Researcher: The target is a zinc finger CGNR domain-containing protein from Kribbella.

Target sequence: MFIEGLPPATVVAVVNGWGSEPRRAGHRQELPPLPDALLPPWAEADDAGLEWAADRLFPIFASTDLTERAESLAAVLDRTKVRPTVRYDAEGFASPWLVEPRHAVLAAAALTLRTQFAEHDPARVGLCSAGNCADVYIDVSARAHRRFCSVTCQNRTRTAAYRRRRSATP

Starting minibinder: MRAMTDAEFVRNAERFFERLARRRDRRGLRFLERVLDAYLFSHGEPGEEAERLRRLIREIREVLR

This is the structural model for those sequences.
């Protein structure tokens, strides 16, 4: 099957929606509906496939050791056996990736992270710093300084810190 | 690899919302709200598209009330 990398927002949505750690930390026992509008047409995924992919992607976000991140990503790529290929058609030459259908979502997400690490600061990829959250993020903004998955978690962390200062300050 | 444009993401999110709202899928609407909140935070503030997504978040929250 020919695939391309997923949008960063789709990778994040899959990991946070189907990943065991994001769901546990966020107290989300039931799975979301399949995010078909956010997936490309070739990605005919089911819940089991998305859970399997999300749990293999999560360690890449959670590790802060760059060597471990690289090793984890390489292991995922190896497991999928995704490989570059070439196609020529009426639209010209294309350089798609080839993979077995059962690995397509995991491989496509791994290709996104591969490009992200090759082209951008690895600090843009991470695990939310908010308490009671294990959602991941890929920061594609110009400023690249966030430590949270969302404004909601950022605001919650500021509110909790403010309350601690008030209870500790005479 | 070609990144999804903000306009493409907005269209996809609006289609997903319409289907979830039609089906009264509250769990799906909560999921979409989290996805949109994360998207806006990770992509900065791209003007008109960001404003459309903020309105969509407000609409989701109203439906979930």
């Amino acid at each position: 099957m020919f695939i391309e990398g997923l949008p960063p927002a789709t990778v994040v949505a899959v990991v946070n929606g189907w990943g065991s750690e994001p769901r546990r930390a966020g107290h989300r026992q039931e799975l979301p509906p399949l995010p078909d509008a956010l997936l490309p047409p070739w990605a005919e995924a089911d819940d089991a496939g998305l859970e399997w992919a999300a749990d293999r992607l999560f360690p890449i976000f959670a590790s802060t050791d760059l060597t471990e991140r690289a090793e984890s990503l390489a292991a995922v790529l190896d497991r999928t056996k995704v490989r570059p290929t070439v196609r020529y058609d009426a639209e010209g030459f294309a350089s798609p990736w080839l993979v077995e259908p059962r690995h397509a979502v995991l491989a496509a997400a791994a290709l996104t992270l591969r490009t992200q690490f090759a082209e951008h600061d690895p600090a843009r990829v991470g695990l939310c710093s908010a308490g009671n959250c294990a959602d991941v993020y890929i920061d594609v903004s110009a400023r690249a300084h966030r430590r949270f998955c969302s404004v909601t978690c950022q605001n919650r962390t500021r509110t909790a810190a403010y309350r601690r200062r008030r209870s500790a300050t005479p | 690899m070609r990144a999804m444009t903000d306009a493409e993401f907005v269209r996809n999110a609006e289609r997903f919302f319409e289907r979830l709202a039609r089906r009264r899928d509250r769990r799906g609407l909560r999921f979409l709200e989290r996805v949109l909140d994360a998207y806006l935070f990770s992509h900065g503030e791209p003007g008109e598209e960001a404003e459309r997504l903020r309105r969509l978040i407000r609409e989701i929250r109203e439906v979930l009330r």

Modeller: All structures and binding outcomes here are computed, not measured.

Researcher: Suppose the binder gets F to Y at positions 16 and 31, F to R at 41 and H to R at 43. What happens?

Modeller: Predicted binding weakens greatly. Y16 and R43 keep the old contacts, and Y31 trades packing on target A13 for a hydrogen bond to its backbone. R41 hydrogen-bonds to target Q154 but loses F41's contacts with R146 and F148. No single swap can be blamed.

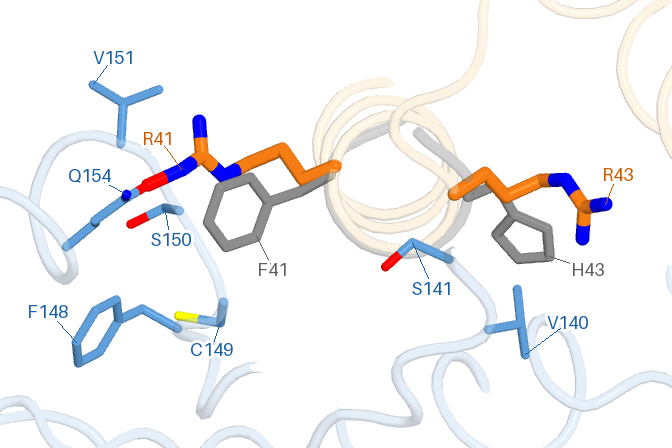
F to R at 41 and H to R at 43 near target V140, S150 and Q154, with old side chains gray, new ones orange and target residues blue. Throughout, dashed lines are the polar contacts of just the one model drawn; some don't hold up in repeat predictions, and the text doesn't count them.

Researcher: Would F to V at position 31 alone be a step backward?

Modeller: Yes, a large predicted one, with no reliable docking. F31, in the binder's second helix, rests on target A13, G17, W18 and P32. Valine is probably too small to cover that nonpolar patch.

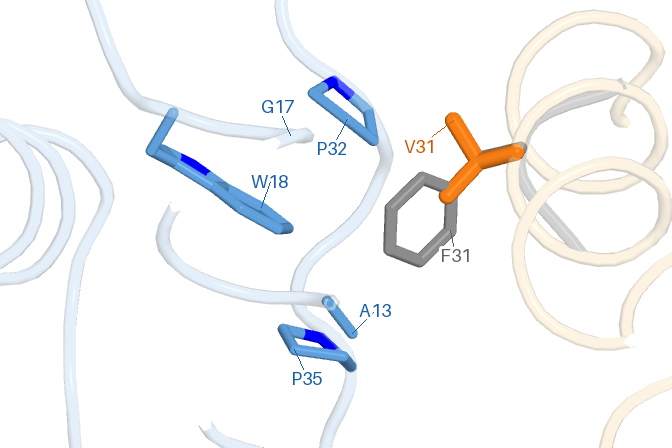
F to V at 31, overlaid on the earlier pose, near target A13, G17, W18 and P32.

Researcher: Does A to S at position 38 push affinity up or down?

Modeller: Neither, the predictions suggest. A38 only grazes target C149 and S150. Serine hydrogen-bonds to the C149 backbone, perhaps just repaying the cost of taking its hydroxyl from water. The starting design remains the current lead.

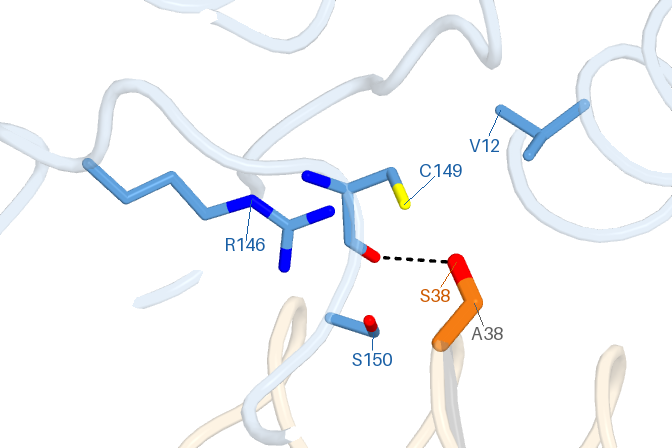
A to S at 38 near target C149 and S150.

Researcher: With D to G at 25, F to R at 31, D to A at 37 and F to Y at 41, is it a poorer binder?

Modeller: Yes, far poorer in the model, and its placement is uncertain. Arginine puts charge where F31 meets nonpolar surface, and alanine cannot reproduce D37's side-chain hydrogen bonding to target T152. Either could hurt, but the swaps aren't separated.

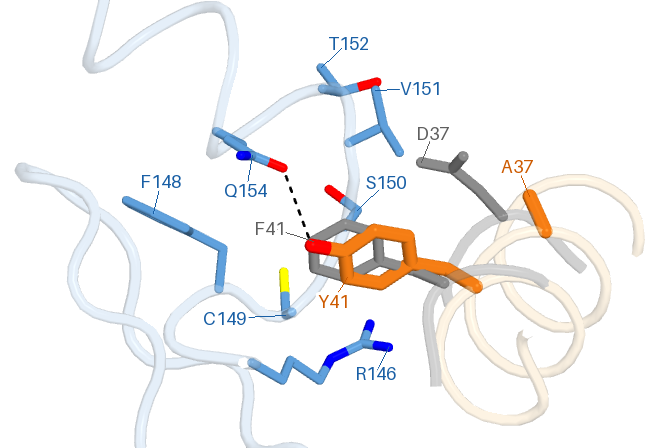
F to Y at 41 and D to A at 37 near target R146, F148 and T152.

Researcher: True or false: R to S at 2, F to W at 16, A to S at 38 and F to N at 41 together favor binding.

Modeller: True, as predicted, and this mutant becomes the current lead. S2 brushes target E4 and G5, while W16, in the first helix, keeps the packing on target P35, A37 and L38. N41 retains the backbone hydrogen bond to target R146 and adds one to the F148 backbone, beside S38's bond to C149. Small polar groups may suit this loop's exposed backbone, though no swap earns individual credit.

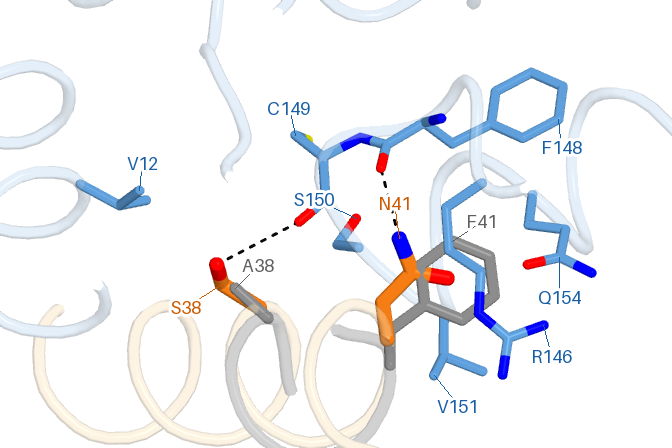
F to N at 41 and A to S at 38 near target R146, F148 and C149.

Researcher: Are R to H at 19, R to Q at 34, S to L at 42 and E to S at 45 tolerated together?

Modeller: No, expected affinity falls sharply, and no convincing complex emerges. In the current lead, binder R34 lies against target R28 despite their like charges, and S42 pairs backbone to backbone with target V140 and S141. These contacts don't reveal the cause.

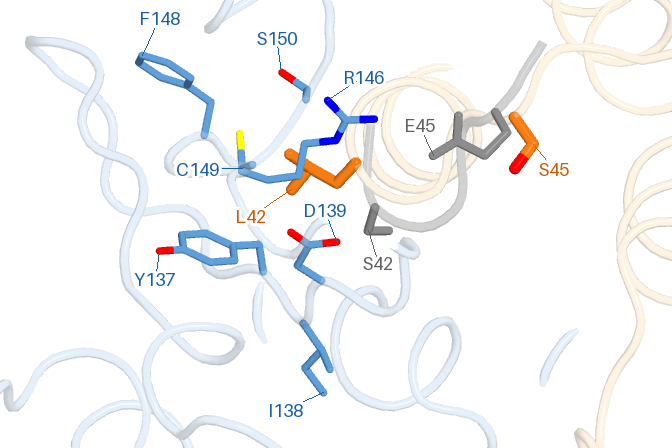
S to L at 42 and E to S at 45, overlaid on the earlier pose, near target I138, D139 and R146.

Researcher: What would S to N at position 42 do?

Modeller: Probably little to predicted binding. Asparagine adds packing on target I138 and keeps the pairing with V140 and S141, which needs only backbone atoms. The current lead keeps serine.

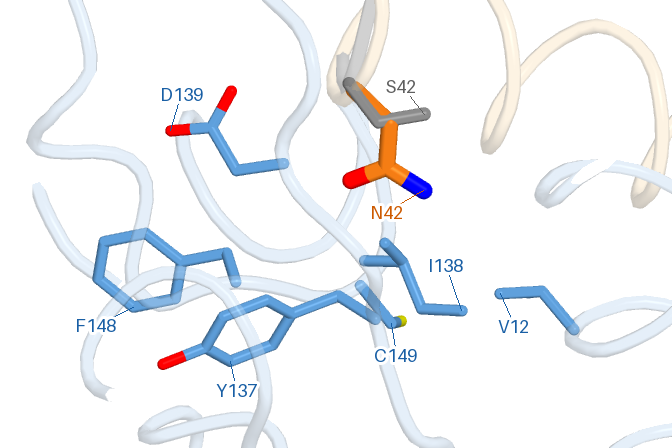
S to N at 42 near target I138 and D139.

Researcher: Would R to K at 27, G to S at 28, F to I at 31 and N to V at 41 set it back?

Modeller: Yes, modelled binding is far worse, with no dependable pose. Isoleucine lacks F31's broad ring, and valine lacks N41's hydrogen-bonding amide. Both are plausible causes, but the binder's R27, which contacts target E30, L31 and P32, changes too.

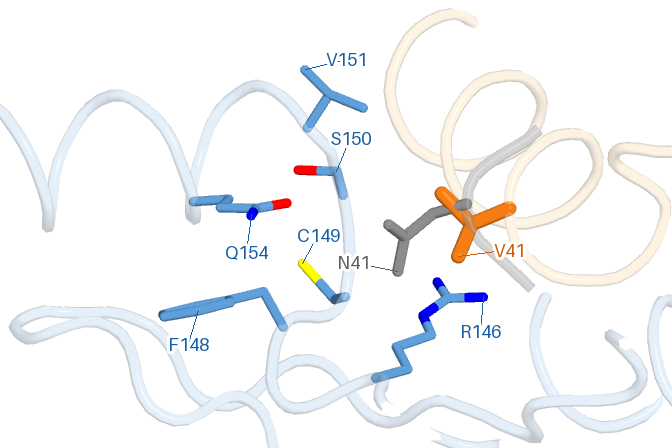
N to V at 41 near target R146, F148 and C149.

Researcher: Up or down for S to M at 2, M to Y at 4, L to M at 40 and S to F at 42?

Modeller: Down, by prediction. M2 forms a backbone hydrogen bond with target E4, Y4 reaches L38, and F42 packs on Y137, D139, R146 and C149. However, F42 loses the backbone pairing with target V140, and M40 finds no steady partner. Bulk at 42 may disturb the pairing, though it isn't tested alone.

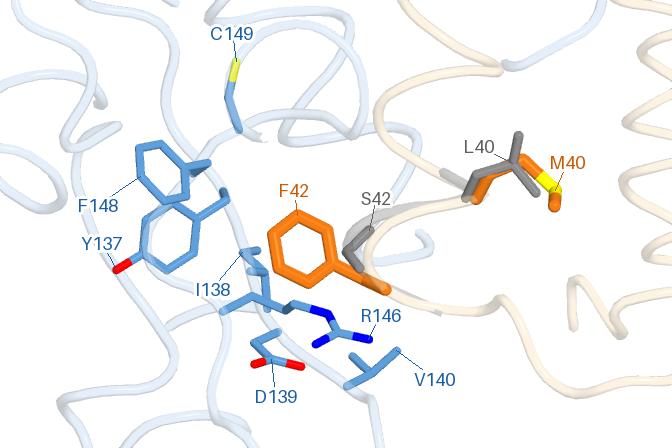
S to F at 42 and L to M at 40 near target Y137, D139, V140 and R146.

Researcher: Would Y to I at position 39 make it a poorer binder?

Modeller: Yes, in the predictions. Both side chains pack on target A9, but binder H43 loses touch with target V140, while other packing appears on A9 and A13. The helix may sit differently without the ring, though the contacts don't settle it.

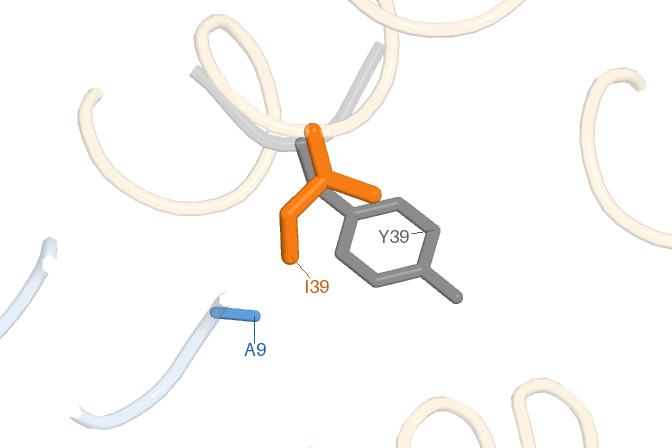
Y to I at 39 beside target A9.

Researcher: True or false: N to D at position 41 favors binding.

Modeller: False; predicted binding weakens. Aspartate gains a salt bridge with target R146 but loses N41's hydrogen bonds to R146 and the F148 backbone. Unlike asparagine, its side chain cannot donate a hydrogen bond, which may matter more here than pairing charges.

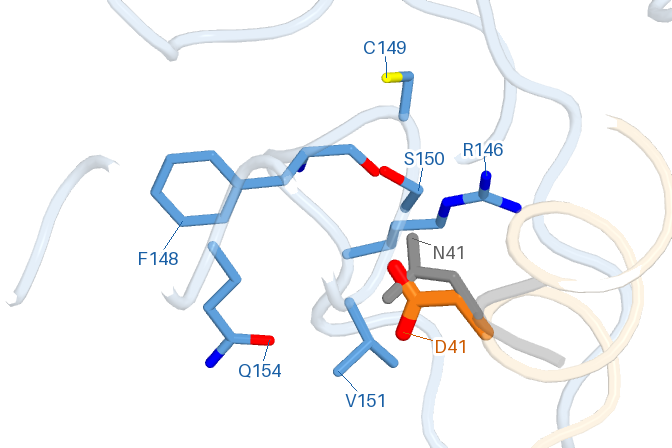
N to D at 41 near target R146 and F148.

Researcher: Is L to F at position 40 tolerated?

Modeller: No, computed affinity drops. L40 skims target V151, whereas phenylalanine makes no lasting contact. The ring apparently has nothing to pack on, though that doesn't fully explain the loss.

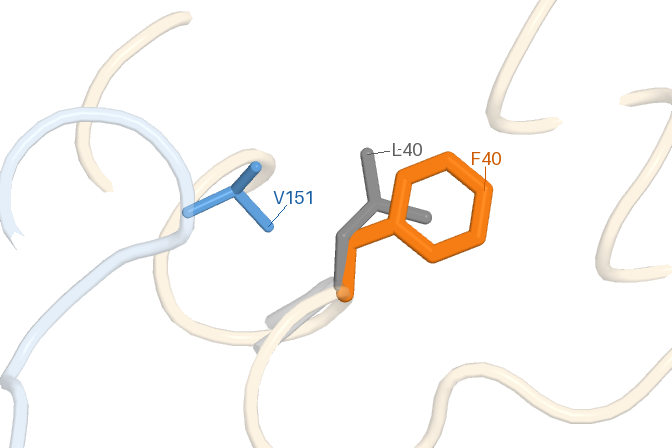
L to F at 40 near target V151.

Researcher: Suppose we introduce E to K at position 45. What happens?

Modeller: Little change is expected. E45, in a binder loop, only brushes target A142, and lysine has no steady partner, so charge seems unimportant there. The current lead stands.

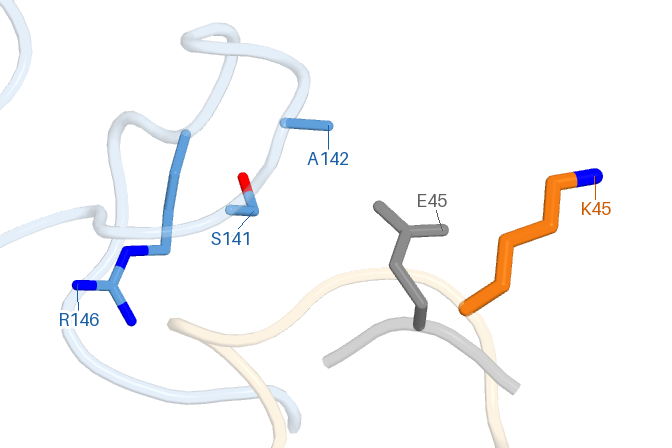
E to K at 45 near target S141, A142 and R146.

Researcher: Would F to W at position 9 be a step backward?

Modeller: No, a predicted step forward, making this the current lead. F9, in the first helix, packs only on target L38. Tryptophan also covers target P7 and A9 and hydrogen-bonds to T10, and binder V35 regains packing on target A13. The larger ring and its NH probably suit a nonpolar patch with a polar edge.

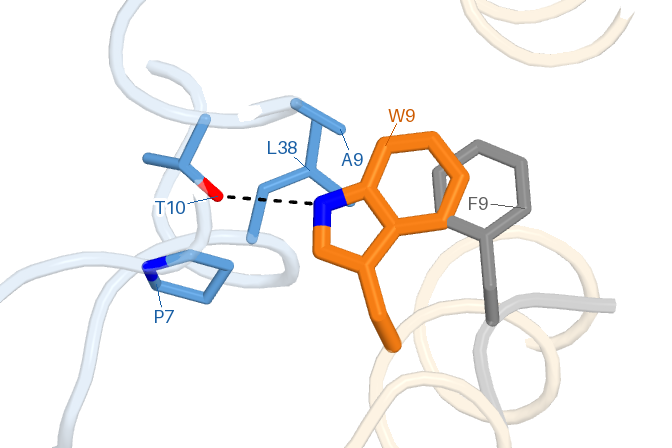
F to W at 9 near target P7, A9, T10 and L38.

Researcher: Does L to V at position 40 move affinity up or down?

Modeller: Neither direction, in the model. L40 now has no steady target contact and valine merely grazes target V151, so little is at stake. Leucine stays.

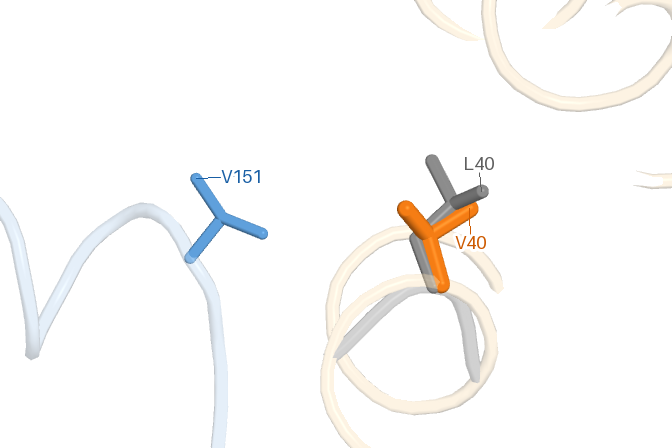
L to V at 40 near target V151.

Researcher: Would R to Q at position 19 leave a poorer binder?

Modeller: No, it is predicted to be about as good. R19 forms a salt bridge with target D36 in the starting design, but by now only skims target A37. Glutamine makes no stable contact, so little seems lost, and arginine stays.

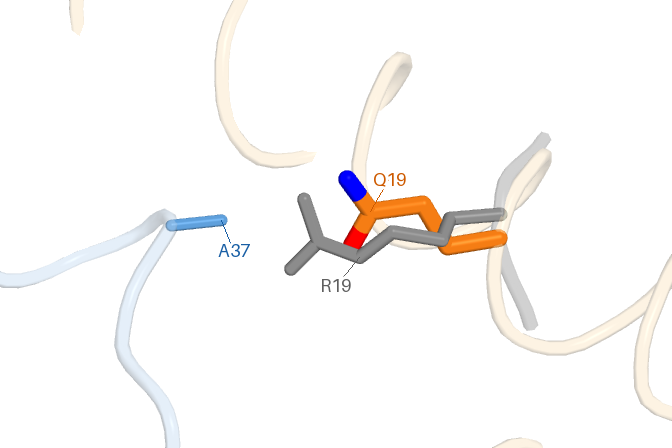
R to Q at 19 near target A37.

Researcher: Which design is best overall?

Modeller: The one carrying S2, W9, W16, S38 and N41, whose predicted binding is far better than the start's, with a confidently modelled interface.

Final sequence: MSAMTDAEWVRNAERWFERLARRRDRRGLRFLERVLDSYLNSHGEPGEEAERLRRLIREIREVLR

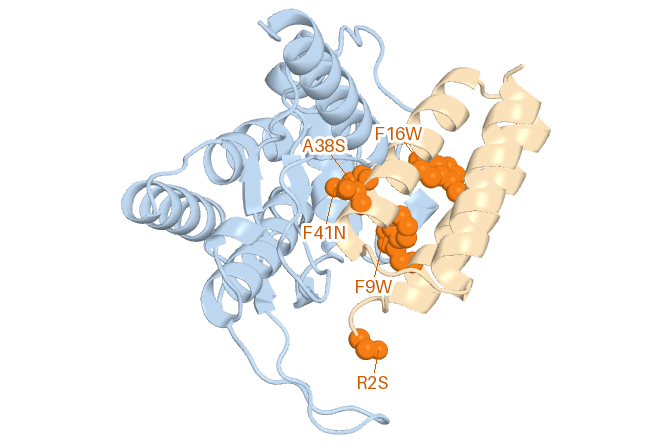
The final complex, with the target pale blue, the binder pale orange and side chains that differ from the start as orange spheres.

Researcher: What does this target want from a binder?

Modeller: The predictions favor aromatic rings on its nonpolar patches: binder F31 on target A13, G17, W18 and P32, W9 on P7, A9 and L38, and Y39 on A9. W16 covers target P35, A37 and L38, though its advantage over phenylalanine isn't isolated.

Along the target's loops, they favor compact polar residues that meet the backbone: binder N41 at target F148, D37 at V151 and T152, and serine or asparagine at 42 pairing with V140 and S141. Binder positions 19, 38 and 45 tolerate the single swaps tried. The predictions argue against replacing the rings at 31 or 39 with branched aliphatic side chains, placing an acid at 41, or adding a ring at 40.